Interviewer: A tyrosine sits in a loop of our target, the head-tail adaptor protein from Ahrensia, near a set of nonpolar strand residues. Facing it is a 69-residue minibinder.

The target sequence is: MMKPLYLDAGAFRDLLSMEQNDQIEDGYGGYVDDWSPVSQNWARIVPARADFSVRAEVNEANYTHIIDLRQPVAADVSMRFVAGGDTRHFTILAVYDPDETGRYLRCICRKEGESA

The starting binder is: GYPPMYVRYGNREYVAELEPLPDDPDGYPNILIRDIRRRDSSVYREVDVRARSFLEAADEIFRILREEQ

Predicted structure:
């Protein structure tokens, strides 16, 4: 059994919309994304530590944040998180139970760049 | 199995089977990454790599998946 985590309840202070991608055929043999909200959850959001991100600095797995949710929650790598009235998007790259107790679900996420 | 890690790489989804082992003598967690498969397939790749945390395990999994591209 992994060592149980203690996460401060006050750290779950960001309200995130969890969205599901209902891909729609585009009529040309391809698909377009169609995101729709599934639920809203209070979340703990922390930046990924630099020493964790050094080895994954290029490619599809460049993550930026760890996002924790309290279970029960149905977060999955097919989904994303959205905050700030659709101005902040977090792609979910990995999902696991960080201490195997069923209390938390930890998501390794990449905050998508704004067109700035 | 023990709790899997669900992973997204590119437009594909994967399942990594992990096995927590007894902590090493220095007290670090000892997690075995046993195998990885595509979520829509029963065909898996044995990996047999150790990590000191689930986050470090994710880093190894991402590296492995990148090298397969």
């Amino acid at each position: 059994m992994m060592k149980p985590l203690y996460l401060d309840a006050g750290a779950f202070r960001d309200l995130l919309s969890m969205e599901q991608n209902d891909q729609i055929e585009d009529g040309y043999g391809g698909y377009v994304d169609d995101w729709s909200p599934v639920s809203q959850n209070w979340a703990r959001i922390v930046p990924a530590r630099a020493d964790f991100s050094v080895r994954a600095e290029v490619n599809e797995a460049n993550y930026t944040h760890i996002i924790d949710l309290r279970q029960p929650v149905a977060a999955d790598v097919s989904m994303r998180f959205v905050a700030g009235g659709d101005t902040r998007h977090f792609t979910i790259l990995a999902v696991y139970d960080p201490d195997e107790t069923g209390r938390y679900l930890r998501c390794i996420c990449r905050k998508e760049g704004e067109s700035a | 199995g023990y709790p899997p890690m669900y992973v997204r790489y590119g437009n594909r989804e994967y399942v990594a089977e992990l096995e927590p082992l007894p902590d090493d003598p220095d007290g670090y967690p000892n997690i075995l990454i046993r195998d990885i498969r595509r979520r829509d397939s029963s065909v898996y790749r044995e990996v047999d790599v150790r990590a000191r945390s689930f986050l470090e395990a994710a880093d190894e999994i991402f590296r492995i998946l990148r090298e397969e591209q």

How do they meet?

Designer: All structures and binding effects here are computed, not measured, and may be mistaken. The binder's first strand pairs with a target strand through backbone hydrogen bonds to L93 and V95, while its helix lies against target A61, Y63, L93, Y96 and I108. Each trial mutates the parent, the best design so far, and its mutations are carried forward only if predicted binding improves.

Interviewer: Does L55I weaken the interaction?

Designer: No, the predicted interaction is essentially unaffected. In the binder's helix, leucine touches target Y63 and I108, whereas isoleucine keeps only I108. A similarly sized nonpolar side chain seems adequate, but the parent stays.

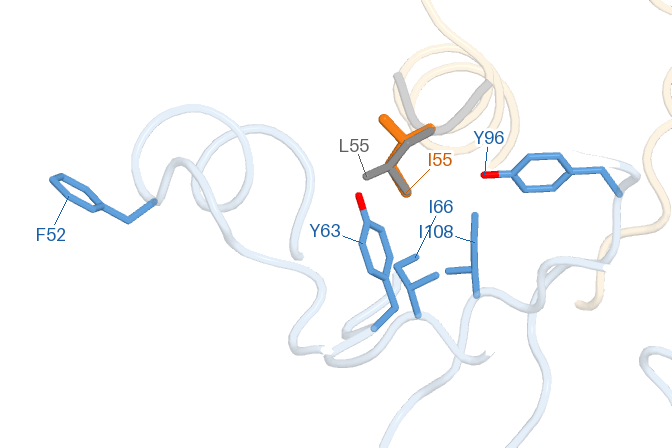
L55I near target Y63 and I108, with the old side chain gray, the new one orange and target residues blue. Throughout, dashed lines are the polar contacts of just the one model drawn; the discussion ignores those that don't recur across predictions.

Interviewer: Compared with the parent, does M5V with A58M improve binding?

Designer: No, predicted binding declines. M5, in the binder's first strand, rests against target A94 and Y96, while valine only grazes V95. In the helix, methionine at 58 makes just glancing contacts, and binder L55 loses target I108. Shortening residue 5 may be costly, but the mutations aren't separated.

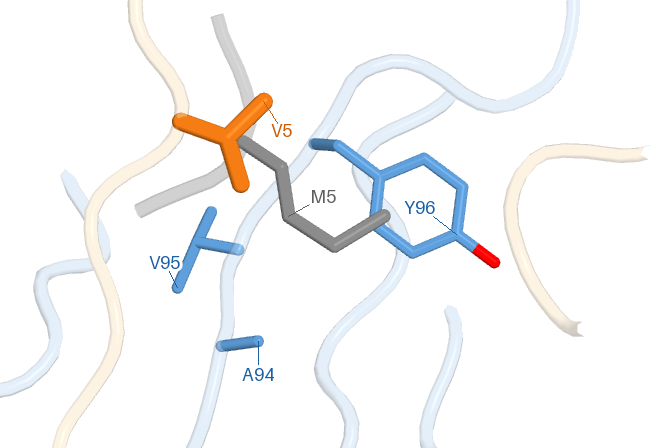
M5V beside target A94, V95 and Y96.

Interviewer: Do P29I and D59L make this a weaker binder?

Designer: Yes, it is predicted to be weaker. Leucine at helix position 59 still touches target Y63 but cannot keep aspartate's hydrogen bond to it. Loop position 29 has no steady target contact before or after. The pose shifts, and binder R39 loses its salt bridge to target D76. Either mutation could be responsible.

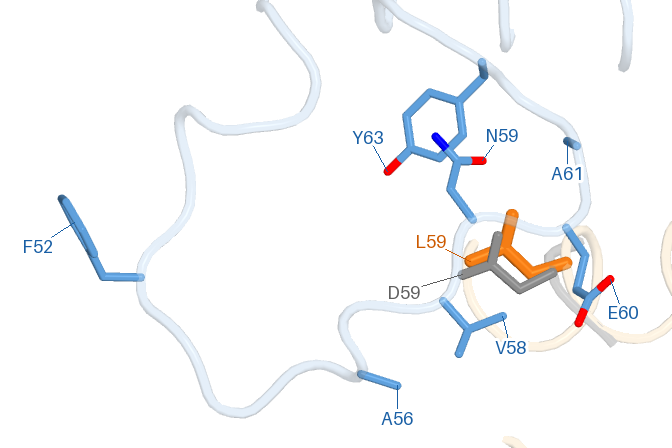
D59L among target V58, E60, A61 and Y63.

Interviewer: How's binding affected by F62A?

Designer: Negatively, and by a large predicted margin. The phenylalanine reaches from the helix to target A61, Y63 and L93. Alanine meets only E60 and A61, and binder D59 loses its hydrogen bond to Y63. Removing the ring probably leaves this nonpolar patch poorly covered.

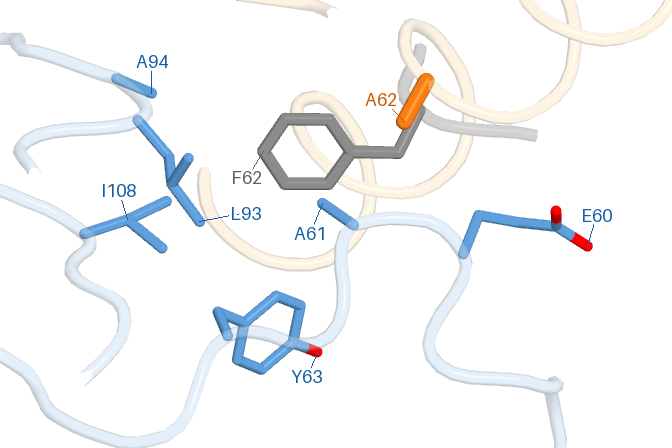
F62A facing target E60, A61, Y63 and L93.

Interviewer: Does P29V weaken the interaction?

Designer: Yes, it weakens the modelled interaction. Valine brushes target M1, where proline had no steady contact, and the bridge from binder R39 to target D76 disappears again. Proline restricts the backbone, so it may help by shaping the binder's loop, which would also fit the P29I trial.

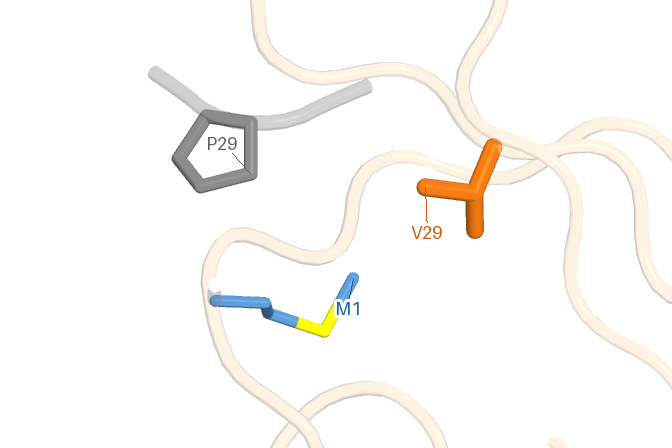
P29V near target M1, with the old binder laid onto the new pose.

Interviewer: Does the A58F version bind better than the parent?

Designer: Yes, predicted binding improves, and this becomes the parent. Alanine scarcely reaches target I108, but phenylalanine extends from the helix to A61, Y63, L93, A94 and I108. The pose shifts, costing the hydrogen bonds from binder Y6 to target V95 and from binder D59 to target Y63. Burying a ring in that nonpolar patch apparently outweighs those losses.

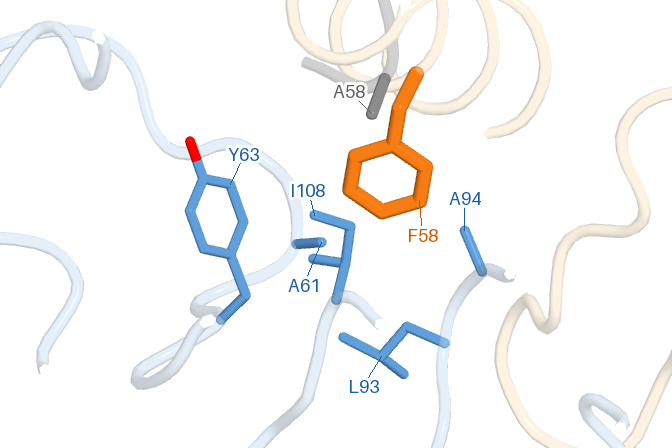
A58F among target A61, Y63, L93, A94 and I108.

Interviewer: Do R8H and R39Q make it a weaker binder?

Designer: Yes, far weaker in the prediction. Histidine at strand position 8 keeps the backbone pairing with target L93 but loses arginine's hydrogen bond to the V77 backbone, plausibly for lack of reach. Glutamine at loop position 39 gives up the salt bridge to target D76. This trial cannot divide the cost between them.

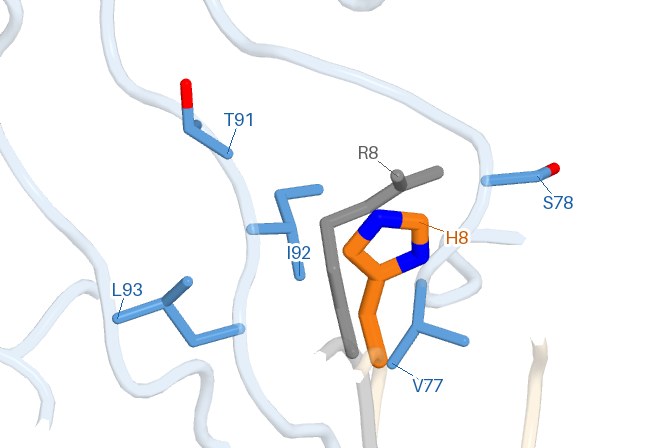
R8H near target V77, S78 and L93.

Interviewer: How's binding affected by R63E with R66H?

Designer: It isn't, really, according to the prediction. Binder R63 lies against target E60 and R66 forms a salt bridge with it, while neither replacement holds a steady contact. These helix contacts seem dispensable, perhaps because water competes well for such charged groups.

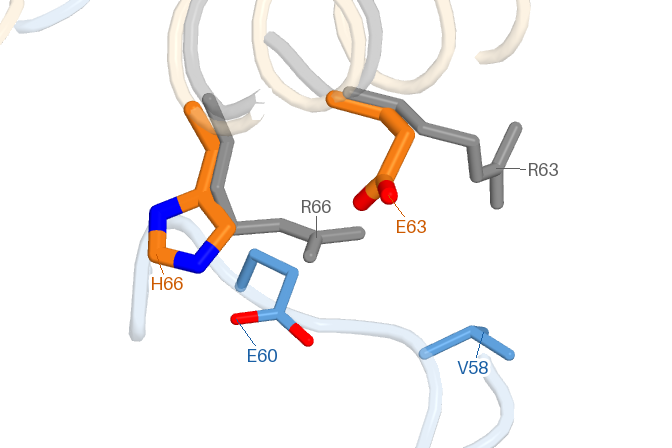
R63E and R66H near target V58 and E60.

Interviewer: Do Y6R and R8K weaken the interaction?

Designer: Yes, the computed interaction weakens. Tyrosine at strand position 6 touches target V77. Arginine keeps that contact, adding a salt bridge to D76 and hydrogen bonds to the A75 and V95 backbones. Lysine preserves the hydrogen bonds of binder R8. Although binder I31 loses target M2, the contacts don't readily explain the decline.

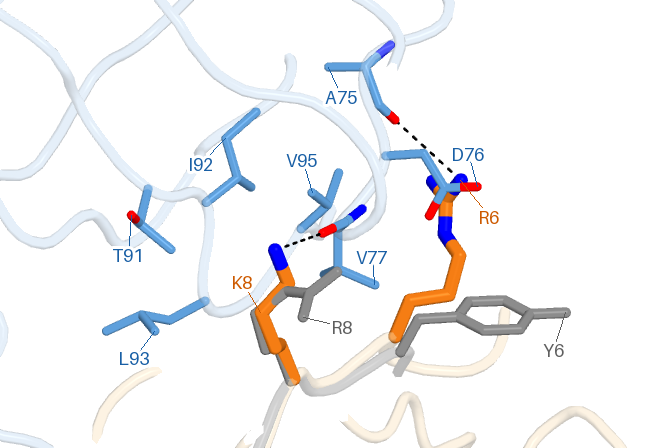
Y6R and R8K beside target A75, D76, V77, L93 and V95.

Interviewer: Against the parent, does F62I improve binding?

Designer: No, predicted binding is on a par. In this parent, F62 touches only target E60 and A61, and isoleucine retains A61. Binder F58 now covers target Y63 and L93, which may be why losing the ring matters less than it did with F62A. Isoleucine also keeps more bulk than alanine.

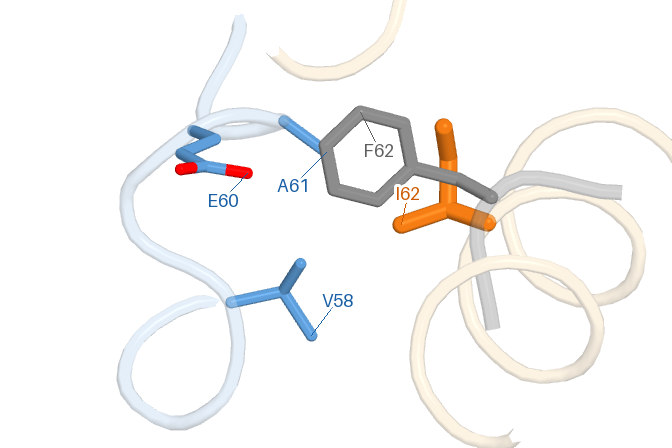
F62I near target V58, E60 and A61.

Interviewer: Does F62V make this a weaker binder?

Designer: No, modelled binding is about unchanged. Valine likewise keeps target A61 and drops E60. Binder Y6 regains its backbone bond to target V95, while contacts with target M1 and M2 are lost. A smaller nonpolar residue seems sufficient here, though the parent retains F62.

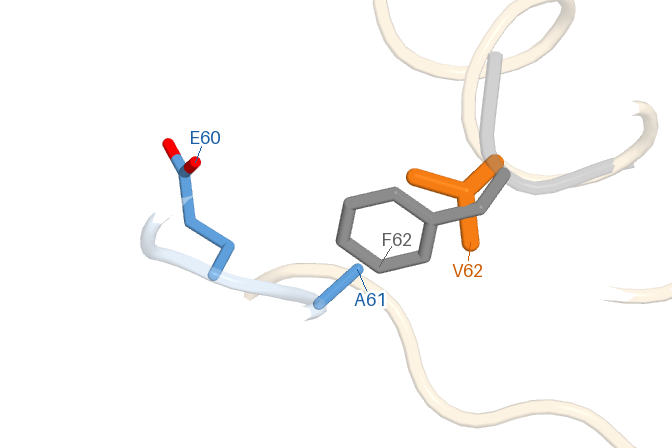
F62V beside target E60 and A61.

Interviewer: How's binding affected by M5I?

Designer: Negatively, in the prediction. Both side chains touch target Y96, and contacts elsewhere are traded: binder F54 loses target E100, for example, while binder D59 regains its hydrogen bond to target Y63. No clear cause emerges, but flexible, unbranched methionine may fit better than branched isoleucine or valine.

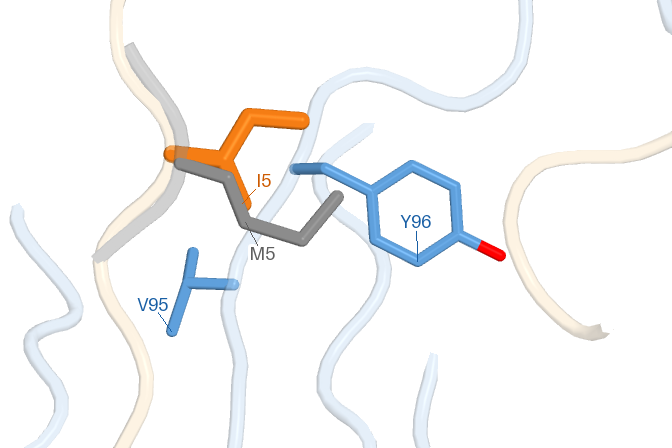
M5I beside target V95 and Y96.

Interviewer: Does R39F with D59E weaken the interaction?

Designer: No, it is predicted to be essentially unaffected. Phenylalanine in the loop loses the salt bridge to target D76 and finds no steady partner. Glutamate in the helix hydrogen-bonds to target Y63, which the shorter aspartate only skims. The effects may cancel, or both may be small.

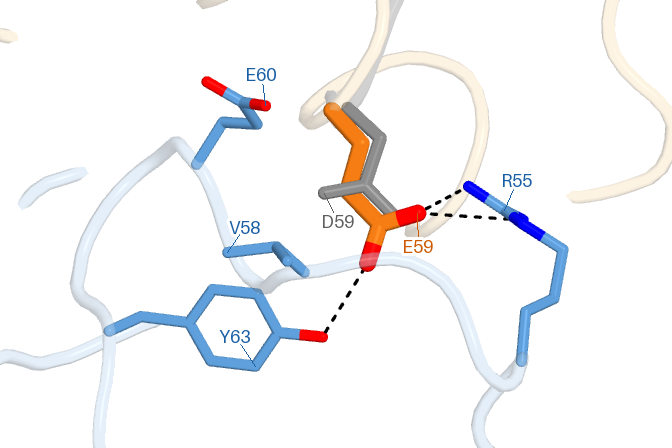
D59E near target V58, E60 and Y63.

Interviewer: Does the version with Y2F and D59I improve on the parent?

Designer: No, expected binding is comparable. Binder loop residue 2 touches target E100 with or without its hydroxyl. Isoleucine at 59 makes firmer contact with target Y63 than aspartate does, but with gains and losses elsewhere, the pair offers no clear advantage.

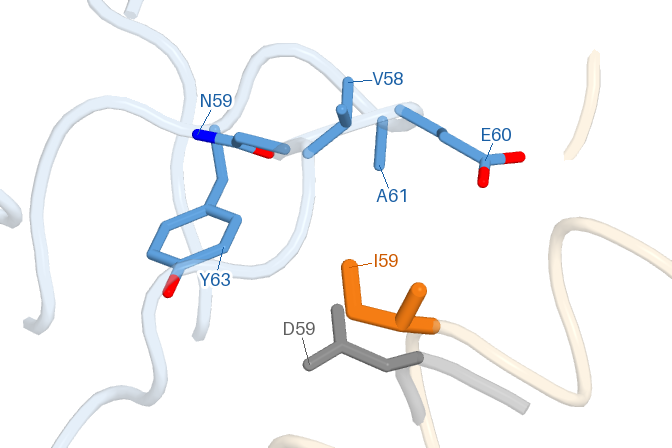
D59I among target V58, N59 and Y63.

Interviewer: Do E13F and D59F make it a weaker binder?

Designer: No, a stronger one by prediction, and both join A58F in the parent. In the second strand, F13 keeps glutamate's contacts with target V77 and S78 while removing a negative charge near D76. F59 replaces aspartate's glancing contacts with packing against target V54, V58, N59 and Y63. Less repulsion and better coverage of that loop could both help, but neither is tested alone.

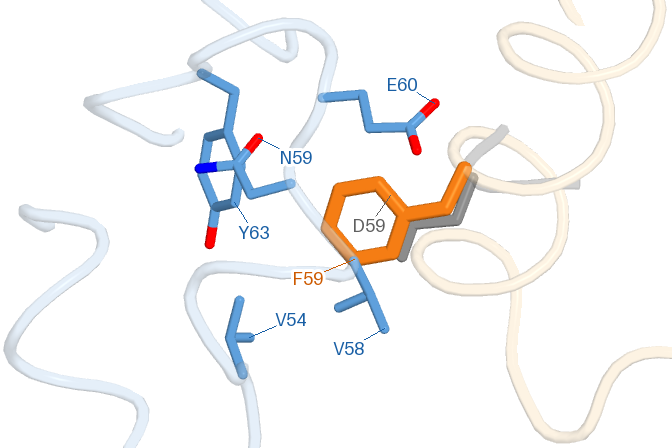
D59F among target V54, V58, N59 and Y63.

Interviewer: How's binding affected by R39T with F58R?

Designer: Very negatively, as predicted, and the pose is too uncertain to assign new contacts. In the parent, R39 pairs with target D76 and F58 sits against target A61, L93, A94 and I108. A charge in that nonpolar patch is a plausible problem, although losing R39 may contribute.

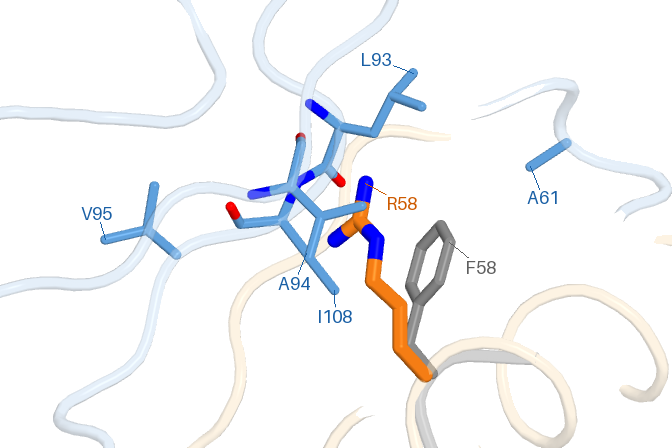
F58R near target A61, L93, A94 and I108, with the variant laid onto the earlier design's pose.

Interviewer: Do M5Y and V7H weaken the interaction?

Designer: Yes, the predicted interaction weakens greatly. Tyrosine keeps methionine's contacts with target A94 and Y96, and histidine, like valine, only brushes V77, L93 and A94. Those contacts leave the drop unexplained. Bulkier, more polar side chains might sit poorly on the binder's pairing strand.

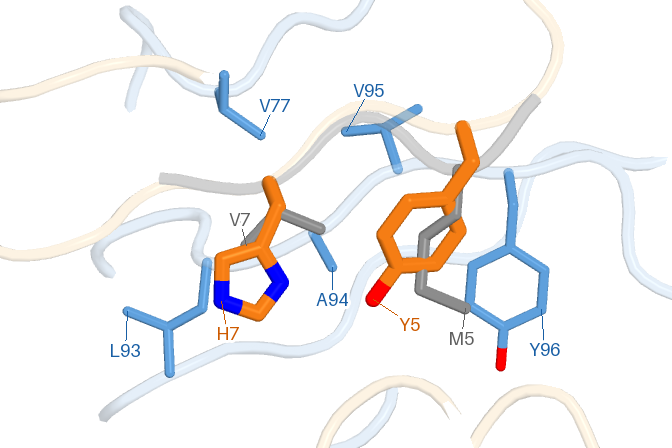
M5Y and V7H beside target V77, L93, A94 and Y96.

Interviewer: Compared with the parent, does L55T with F59Y improve binding?

Designer: No, computed binding declines. Threonine only grazes target Y63 and Y96, where leucine rests against Y63 and I108. Tyrosine at 59 keeps target Y63 but loses V54, V58 and N59. Both mutations add a hydroxyl to a nonpolar helix face, and either could account for the loss.

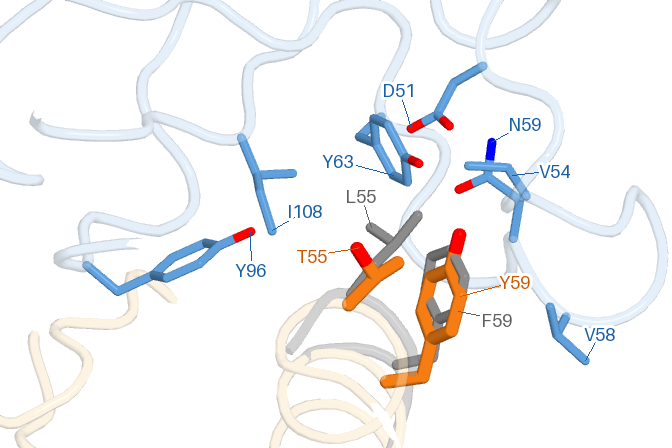
L55T and F59Y near target V54, V58, Y63 and I108.

Interviewer: Which design comes out best overall?

Designer: The one carrying E13F, A58F and D59F. It is predicted to bind far better than the start, with a confidently modelled interface.

Its sequence is: GYPPMYVRYGNRFYVAELEPLPDDPDGYPNILIRDIRRRDSSVYREVDVRARSFLEAFFEIFRILREEQ

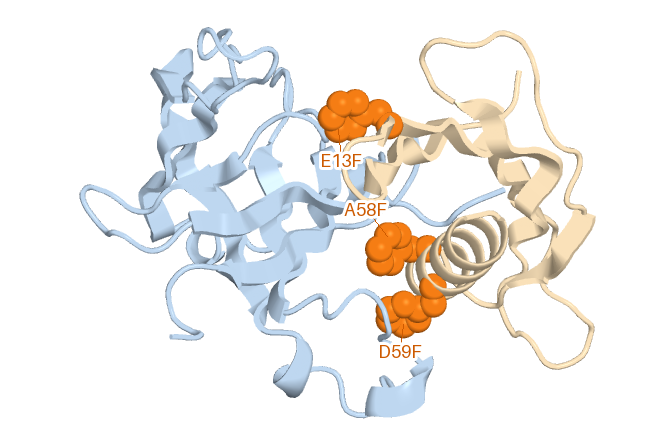
The whole final complex, with the target pale blue, the binder pale orange and the side chains changed by E13F, A58F and D59F as orange spheres.

Interviewer: What does this target want from a binder?

Designer: The predictions favor a paired strand beside a nonpolar helix face. On the helix, the clearest gain is phenylalanine at 58, covering target A61, L93, A94 and I108. They also favor phenylalanine at 59, against the target loop from V54 to Y63, together with phenylalanine in place of glutamate at 13, near target D76. Binder position 55 suits leucine or isoleucine, and with F58 present, 62 accepts phenylalanine, isoleucine or valine.

On the strand, the predictions favor keeping binder Y6 and R8, paired with target V95 and L93, and methionine at 5 against target A94 and Y96. In the loop, they favor keeping binder P29. They disfavor branched residues at 5 and leaving the patch around target L93 uncovered. With less certainty, because the mutations come in pairs, they also disfavor a charge at 58, hydroxyls at 55 and 59, and polar rings at 5 and 7. Salt bridges seem a less dependable route to predicted binding than well-fitted nonpolar side chains.